# Side-chain replacements in a minibinder against a Clostridium molybdenum transporter

Target, a molybdenum transporter from Clostridium: MNVNWRIYLKEDNIKVFGKGPKMLLLKIDELGSIRKAAISMKLSYTKAWNMILNLEKGTGIKVLEKQIGGKNGGGSILTEEVRILIKKFDELEIEVGECITELFNKKFKE

Starting binder: DENDRIVENLAISYLSAILAIHTNPLMTKEQFEEIKKQLKDVRKGLKKQLKVSKKEGDKELAKDIKKMIKAAENAMKELKIVYKKSLKKRSQ

Predicted structure:
């Protein structure tokens, strides 16, 4: 028996960040394109676009910049601000996961 | 392809404009005109790329571009509302 959990961030009852948007951003970072990232995740371009929009509206953080003169003559790159957000969310996920796992073991296995 | 890249750049420009609208509670006239021009340019570019997408037979991209054009038009309406509110705040 295992335990599973989900963390997401909200602003005024609107989801602004979570595992899905984080995976999208990491895929954009890998592929250099919102559309390519969306395709790889089986999302419509519009759905991926709205995830980024909600993150910007909820946090006030600029998420993407244009890369001029990159590998493919340009592309989409993550801002430093959003890279910091991803790092903080990763740390939160790890720390919460450790606490939840410990409590689960105490209540269900010990 | 080049059409995908141009649409990508227009999408990023739109996202930047929306951020500027939402982070500027006391928007100046200069900021309003800059954001307005940026959104007009995004809409114009998207209309051009819609024609290209239809010519190339990329139905999925054409569908997405239509939604993006509508979003840009709605953003122009939101921009005017935010600017009028900022003028009212400065006059109080």
């Amino acid at each position: 028996m295992n335990v599973n959990w989900r963390i997401y961030l909200k602003e005024d009852n609107i989801k602004v960040f979570g595992k899905g948007p984080k995976m999208l951003l990491l895929k954009i970072d890998e592929l250099g394109s919102i559309r390519k990232a969306a395709i790889s995740m089986k999302l419509s371009y519009t759905k991926a676009w709205n995830m980024i929009l909600n993150l910007e509206k909820g946090t006030g953080i600029k998420v993407l910049e244009k890369q001029i003169g990159g590998k493919n003559g340009g592309g989409s790159i993550l801002t430093e601000e959003v890279r910091i957000l991803i790092k903080k969310f990763d740390e939160l996920e790890i720390e919460v996961g450790e606490c939840i796992t410990e409590l689960f073991n105490k209540k269900f296995k010990e | 392809d080049e059409n995908d890249r141009i649409v990508e750049n227009l999408a990023i420009s739109y996202l930047s404009a929306i951020l500027a609208i939402h982070t500027n509670p006391l928007m100046t006239k200069e900021q309003f005109e800059e954001i307005k021009k940026q959104l007009k340019d995004v809409r114009k570019g998207l209309k051009k790329q819609l024609k290209v997408s239809k010519k190339e037979g990329d139905k999925e991209l054409a569908k997405d571009i239509k939604k993006m054009i509508k979003a840009a038009e709605n953003a122009m309406k939101e921009l005017k509302i935010v600017y009028k509110k900022s003028l009212k705040k400065r006059s109080q």

All structures and effects described here are predictions from a structural model, plausible but untested by experiment.

## 1. p.Val7Leu/Glu60Val/Leu61Met/Asp64Asn

Binder Val7 grazes target Tyr45, and binder Glu60 has no stable partner. Binder Leu61 rests on target Arg35, while binder Asp64 meets target Tyr45 and hydrogen-bonds to Thr46. With these replacements, predicted affinity will probably stay put, so the starting binder remains the current lead.

Met61 preserves its contact, and Asn64 touches target Tyr45 and Thr46 without the hydrogen bond. Binder Glu8 also loses its bond to target Tyr45, suggesting that neither bond is essential.

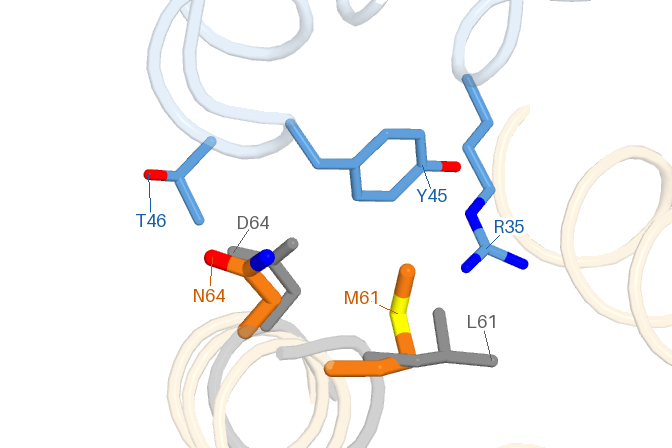
p.Leu61Met/Asp64Asn, with old side chains in gray, new ones in orange, and target Arg35, Tyr45 and Thr46 in blue. These views use one predicted model apiece and draw its polar contacts as dashes; some don't hold up in repeat predictions, and the text doesn't count them.

## 2. p.Asn9Asp

Binder Asn9 lies against target Lys66. What this replacement does to predicted binding is leave it as is. Asp9 keeps the contact but forms no salt bridge, which may be why the charge adds nothing.

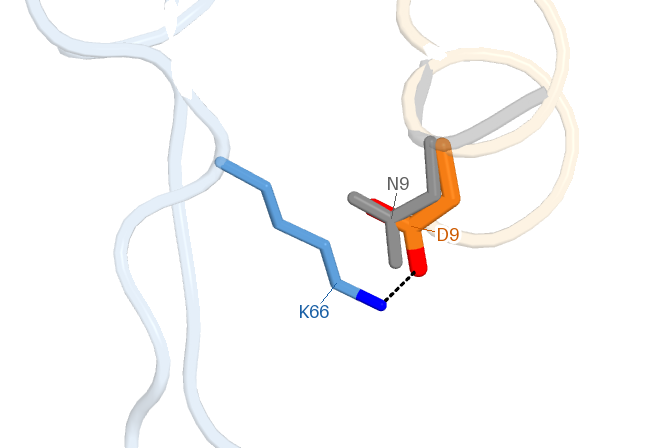
p.Asn9Asp beside target Lys66.

## 3. p.Glu60Ser

Binder Glu60, in helix 3, makes no lasting target contact. The bottom line is that modelled binding is unaffected. Ser60 only brushes target Arg35, so the position appears peripheral.

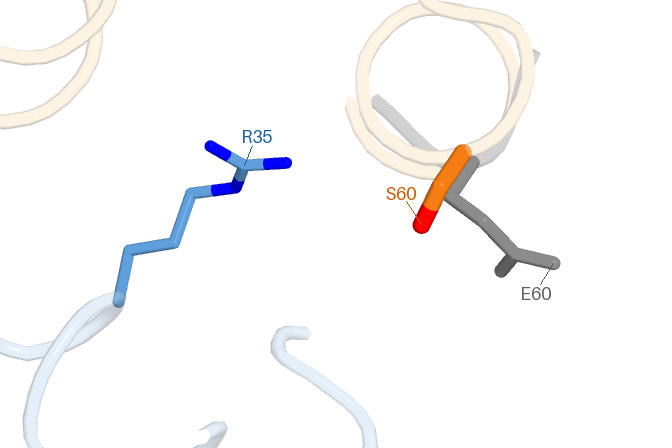
p.Glu60Ser with target Arg35.

## 4. p.Met76Leu

The binder is changed at Met76, a helix 3 residue without a steady target partner. What follows for predicted binding is no net effect. Leu76 likewise stays out of the interface.

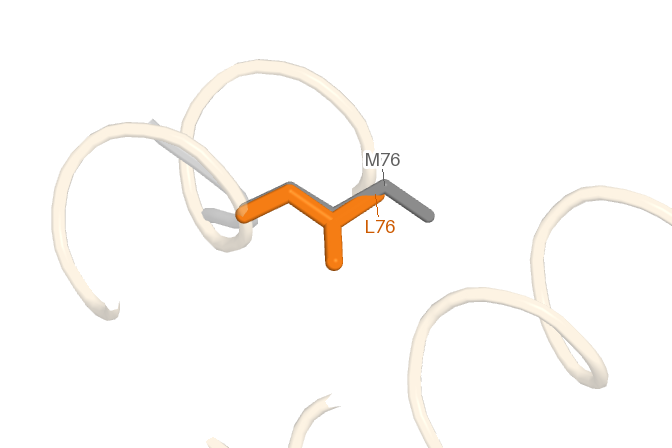
p.Met76Leu, with no target residue near enough to draw.

## 5. p.Val7Ala/Glu8Arg/Ile12Tyr/Asp58Ser

Binder Glu8 sits against target Ser33 and Ile34, hydrogen-bonding to the Ile34 backbone, Tyr45 and Ser76. Binder Val7 grazes target Tyr45, Ile12 contacts target Glu65, Lys66 and Ser76, and Asp58 pairs with target Arg35.

In this mutant, predicted recognition of the target is far poorer. No reliable binding arrangement emerges. Charge reversal at position 8 is a plausible cause, although this mutant does not isolate it.

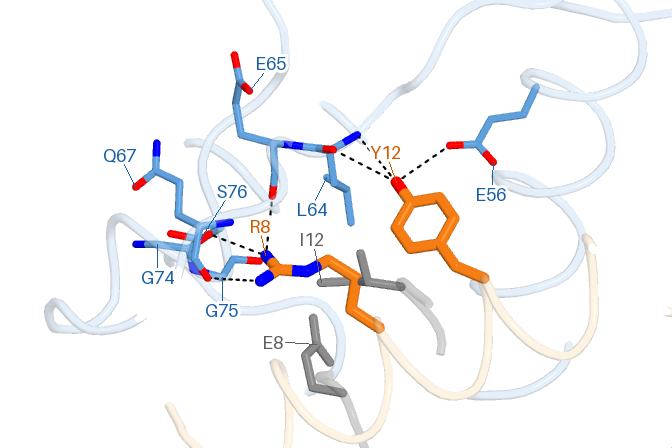
p.Glu8Arg/Ile12Tyr with target residues including Leu64, Glu65 and Ser76.

## 6. p.Asp4Met/Ile18Leu/Leu61Tyr/Asp64Glu

Binder Asp4 forms a salt bridge with target Arg35, which binder Leu61 also touches. Binder Ile18 meets target Leu53, and Asp64 engages target Tyr45 and Thr46. With these replacements, computed affinity will probably decrease.

Leu18 and Glu64 keep their partners, Tyr61 adds target Tyr45, and Met4 lies along target Ser33, Arg35 and Lys36. The lost salt bridge may outweigh the added contacts.

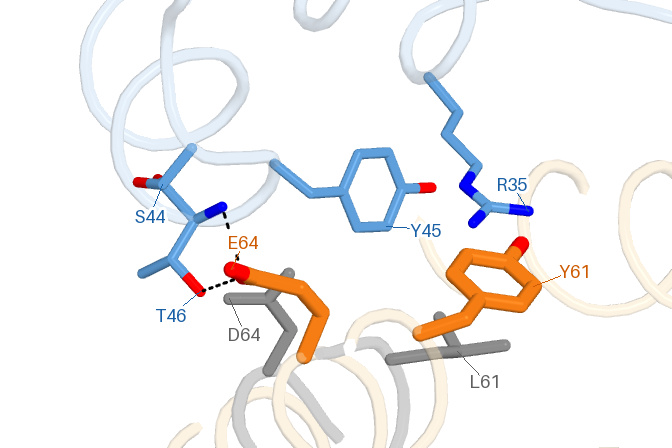
p.Leu61Tyr/Asp64Glu with target Arg35, Ser44, Tyr45 and Thr46.

## 7. p.Glu8Leu/Leu15Gln/Leu61Lys/Met68Arg

Binder Glu8 bonds to the target Ile34 backbone, and Leu15 nestles among target Trp49, Ile52, Leu53 and Glu56. Binder Leu61 touches target Arg35, and Met68 covers target Tyr45 and Trp49.

What these replacements do to predicted binding is weaken it greatly. The model cannot place the binder with confidence. Removing an acidic hydrogen-bond acceptor while making three hydrophobic positions polar probably spoils both kinds of contact.

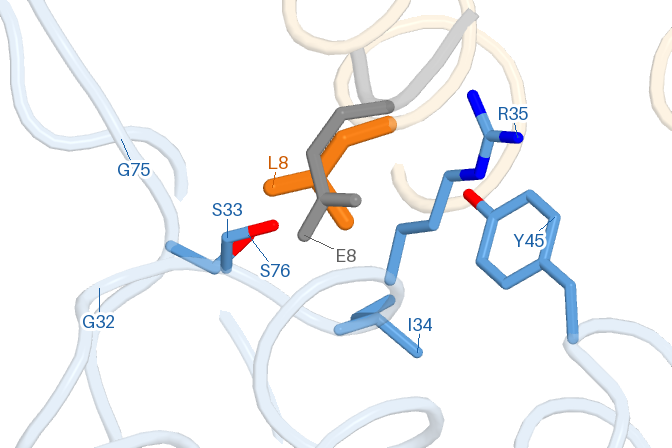
p.Glu8Leu, overlaid on the current lead's pose, near target Ser33, Ile34, Tyr45 and Ser76.

## 8. p.Asp4Glu

Binder Asp4 rests against target Arg35 and pairs with its charge. On balance, predicted binding is unaffected. Glu4 loses the packing but retains the salt bridge, suggesting that charge matters more than length here.

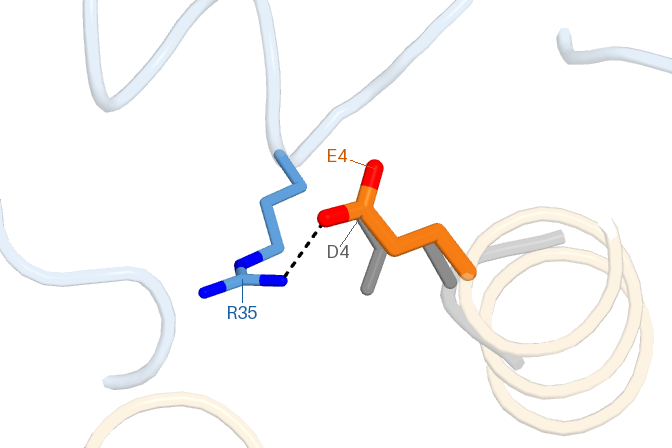
p.Asp4Glu beside target Arg35.

## 9. p.Glu8Val/Ile12Met/Leu15Ser/Leu19Ile

The binder is changed along helix 1, where Glu8 bonds to target Ile34, Tyr45 and Ser76, and Ile12 meets target Glu65, Lys66 and Ser76. Binder Leu15 occupies the target's Trp49 patch, and Leu19 covers target Gly60, Ile61 and Lys62. What follows for modelled binding is impairment.

The binder shifts. Val8 touches target Ile34 without hydrogen bonds, Met12 reaches target Trp49 and Leu64, Ser15 bonds to target Trp49, and Ile19 meets only target Glu56. Lost polar bonds and thinner hydrophobic packing may both contribute.

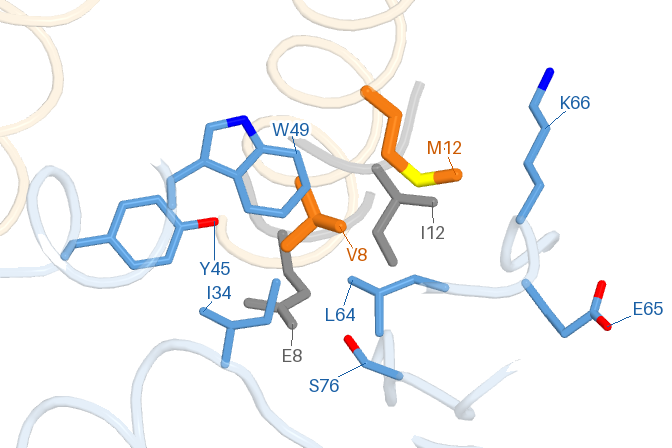
p.Glu8Val/Ile12Met with target residues including Ile34, Trp49, Leu64 and Lys66.

## 10. p.Glu8Arg

Binder Glu8 hydrogen-bonds to target Tyr45, Ser76 and the Ile34 backbone. In this mutant, recognition of the target is predicted to be far poorer. No dependable complex is found. Arginine is longer and cannot accept a backbone amide's hydrogen bond, and this replacement alone could account for mutant 5.

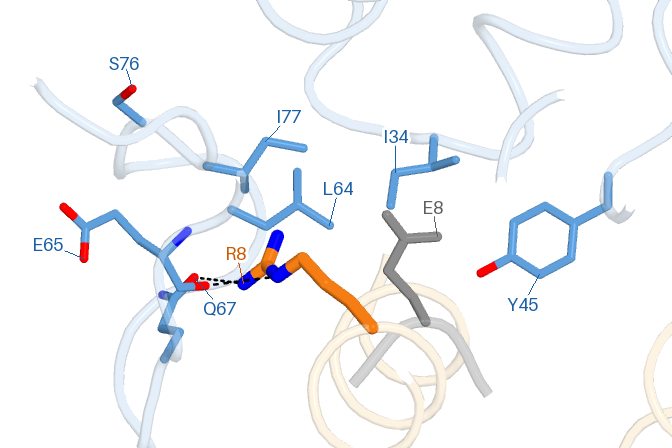
p.Glu8Arg with target residues including Ile34, Tyr45 and Ser76.

## 11. p.Leu19Gln

Binder Leu19 lies on the target loop at Gly60, Ile61 and Lys62. In the event of this replacement, affinity is expected to decrease. Gln19 retains only target Lys62, probably because a polar amide suits this surface less well than leucine.

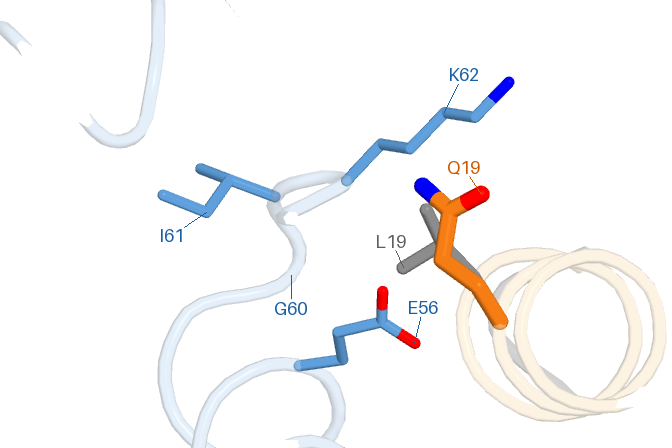
p.Leu19Gln with target Glu56, Gly60, Ile61 and Lys62.

## 12. p.Glu8Ser/Ile18Gln/Leu19Tyr/Ala71Phe

Binder Glu8 occupies the polar site at target Ile34, while binder Ile18, Leu19 and Ala71 touch target Leu53, the Gly60 loop and Trp49, respectively. The bottom line is poorer predicted binding.

Gln18 keeps its partner, and Tyr19 and Phe71 add contacts, but Ser8 bonds only to target Ser33. Serine may be too short to reproduce the glutamate's bonds, though its effect is not isolated.

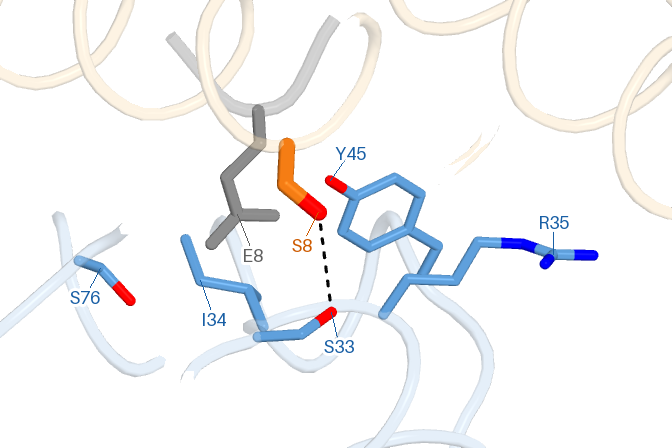
p.Glu8Ser with target Ser33, Ile34, Arg35, Tyr45 and Ser76.

## 13. p.Asp4Tyr/Arg5Asn/Leu19Lys/His22Asp

Binder Asp4 pairs with target Arg35, and Arg5 skims target Asn72 and Gly73. Binder Leu19 covers the target's Gly60 loop, and His22 meets target Lys57. The net result is much poorer computed binding.

The binder's placement becomes uncertain. Plausible causes include the missing salt bridge and a new positive charge near target Lys62.

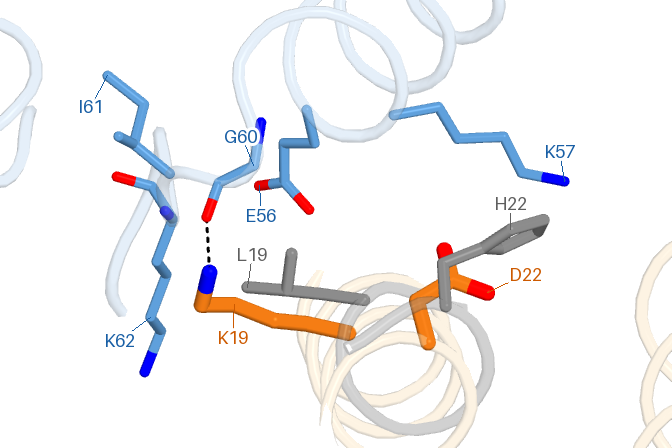
p.Leu19Lys/His22Asp with target Glu56, Lys57, Gly60, Ile61 and Lys62.

## 14. p.Ile12Leu/Leu19Lys/Leu61Ala/Asp64Asn

The binder is changed at Ile12 and Leu19, which lie on target loop residues including Lys66 and Lys62, and at Leu61 and Asp64, which cover target Arg35, Tyr45 and Thr46. What follows for predicted binding is severe impairment.

No trustworthy contacts can be assigned. Asn64 is tolerated in mutant 1, whereas Lys19 recurs from mutant 13, making it the likelier suspect of the two.

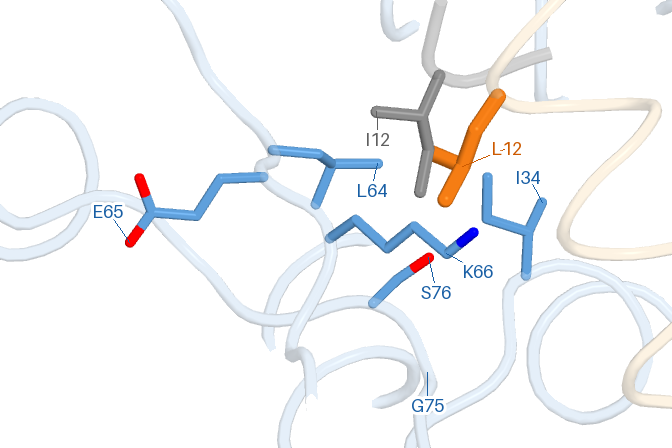
p.Ile12Leu with target residues including Leu64, Glu65, Lys66 and Ser76.

## 15. p.Glu8Ala/Ile12Met/Leu61Trp/Asp64Met

Binder Glu8 and Asp64 hydrogen-bond at target Ile34 and Thr46, respectively, while binder Ile12 and Leu61 lean on target Lys66 and Arg35. In this mutant, modelled recognition of the target is far poorer.

The binder finds no convincing orientation. Both carboxylates are gone and tryptophan may crowd the interface, but these effects cannot be separated.

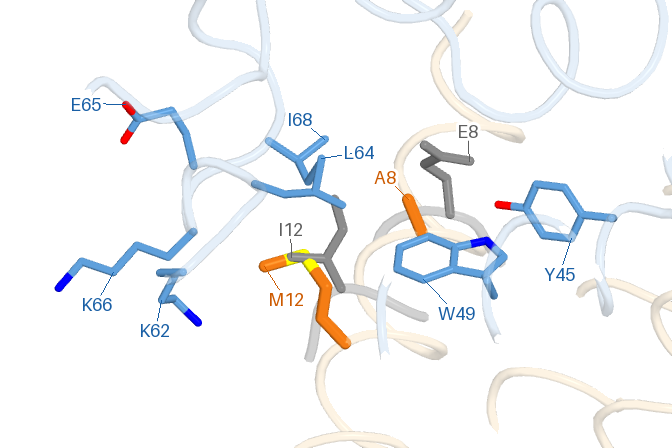
p.Glu8Ala/Ile12Met with target residues including Tyr45, Trp49, Glu65 and Lys66.

## 16. p.Leu15Arg

Binder Leu15 sits among target Trp49, Ile52, Leu53 and Glu56. With this replacement, affinity is expected to fall sharply. The model yields no well-defined complex, probably because this largely hydrophobic patch cannot accommodate a long, charged side chain, even with target Glu56 nearby.

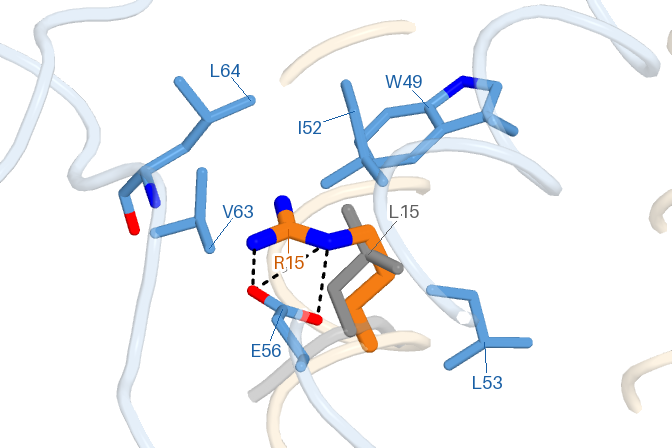
p.Leu15Arg with target residues including Trp49, Ile52, Leu53 and Glu56.

## 17. p.Ala11Val

Binder Ala11 scarcely reaches target Tyr45 and Trp49. What this replacement does to predicted binding is strengthen it, and the mutant succeeds the starting binder as the current lead. Val11 presses against target Trp49, its extra methyl groups probably filling space beside the indole ring.

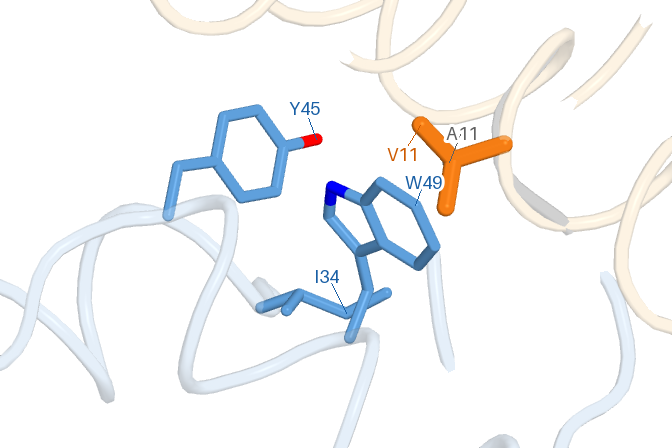
p.Ala11Val with target Ile34, Tyr45 and Trp49.

## 18. p.Glu8Asp/Tyr14Leu/Ser16Trp/Asp64Glu

In the current lead, Glu8 bonds to target Ser33, Ser76 and the Ile34 backbone. Binder Tyr14 touches target Trp49, Ser16 has no steady partner, and Asp64 engages target Tyr45 and Thr46. The bottom line is improved predicted binding, and these replacements join Val11 in the current lead.

Asp8 keeps the backbone bond and bonds to target Tyr45, while Leu14 and Glu64 preserve existing contacts. Trp16 spreads over target Lys62, Glu65 and Lys66 and hydrogen-bonds to the target Leu64 backbone. Binder Arg5 and Asn9 also gain contacts with target Gln67. The surface newly covered by tryptophan may explain the gain, but no mutant tests it alone.

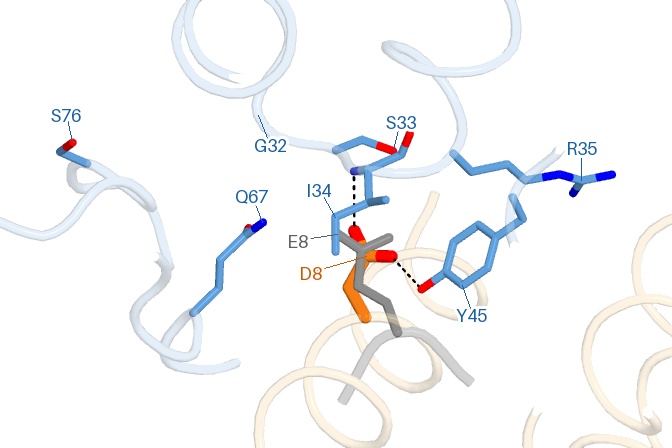
p.Glu8Asp with target residues including Ser33, Ile34, Tyr45 and Ser76.

## 19. p.Arg5Lys/Ile18Gly/Asp58Trp/Ala71Ser

The binder is changed at Arg5, which touches target Gln67 and Gly69; Ile18, on target Trp49 and Leu53; Asp58, paired with target Arg35; and Ala71, on target Trp49. What follows for predicted binding is severe impairment, so the current lead stands.

Ser71 keeps its contact, but Lys5 only skims target Lys71 and Gly74, and Gly18 and Trp58 disengage. Lost packing and the missing salt bridge probably contribute, and glycine may also destabilize helix 1.

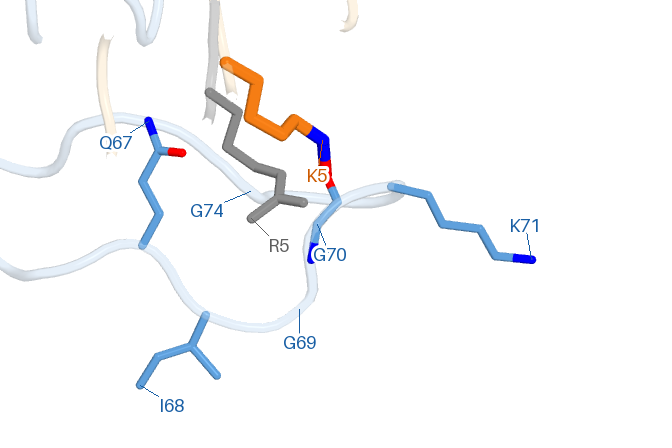
p.Arg5Lys with target residues including Gln67, Gly69, Lys71 and Gly74.

## The resulting design and the target's preferences

The best design is mutant 18, carrying p.Glu8Asp/Ala11Val/Tyr14Leu/Ser16Trp/Asp64Glu. It is predicted to bind far better than the starting binder, with a confidently modelled interface.

Final binder: DENDRIVDNLVISLLWAILAIHTNPLMTKEQFEEIKKQLKDVRKGLKKQLKVSKKEGDKELAKEIKKMIKAAENAMKELKIVYKKSLKKRSQ

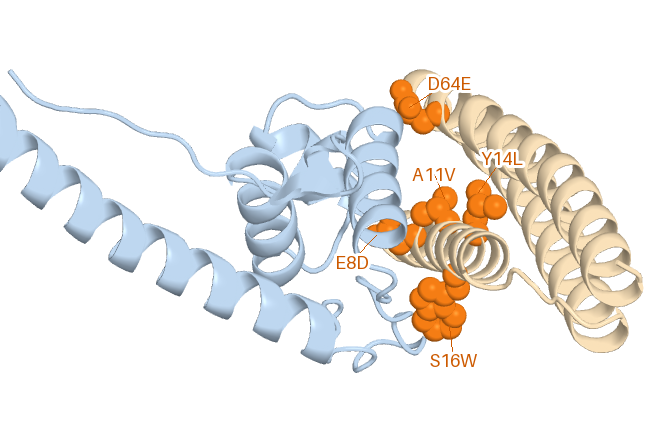
The final complex, with the target in pale blue, the binder in pale orange and side chains that differ from the start as orange spheres.

The predictions favor an interface carried by binder helix 1 and supported by helix 3. Its hydrophobic centre covers the target's Trp49 and Leu53 patch, with valine at binder position 11 and leucine at 15, flanked by nonpolar residues at 14, 18, 68 and 71. Binder Ile12, Trp16 and Leu19 cover the target loop from Gly60 to Lys66. Single replacements support the choices at 11, 15 and 19, whereas the others rest on contacts and combined changes.

Around this centre, the predictions favor acidic binder residues: aspartate or glutamate at 8 for the target Ile34 backbone, and carboxylates at 4 and 58 for target Arg35. Binder position 64 accepts several polar side chains beside target Thr46, and the changes tried at 9, 60 and 76 make little difference. The model most clearly disfavors arginine at 8 or 15 and, less strongly, glutamine at 19. Combined changes also argue against lysine at 19, glycine at 18, and removing the acids at 4, 8 or 58.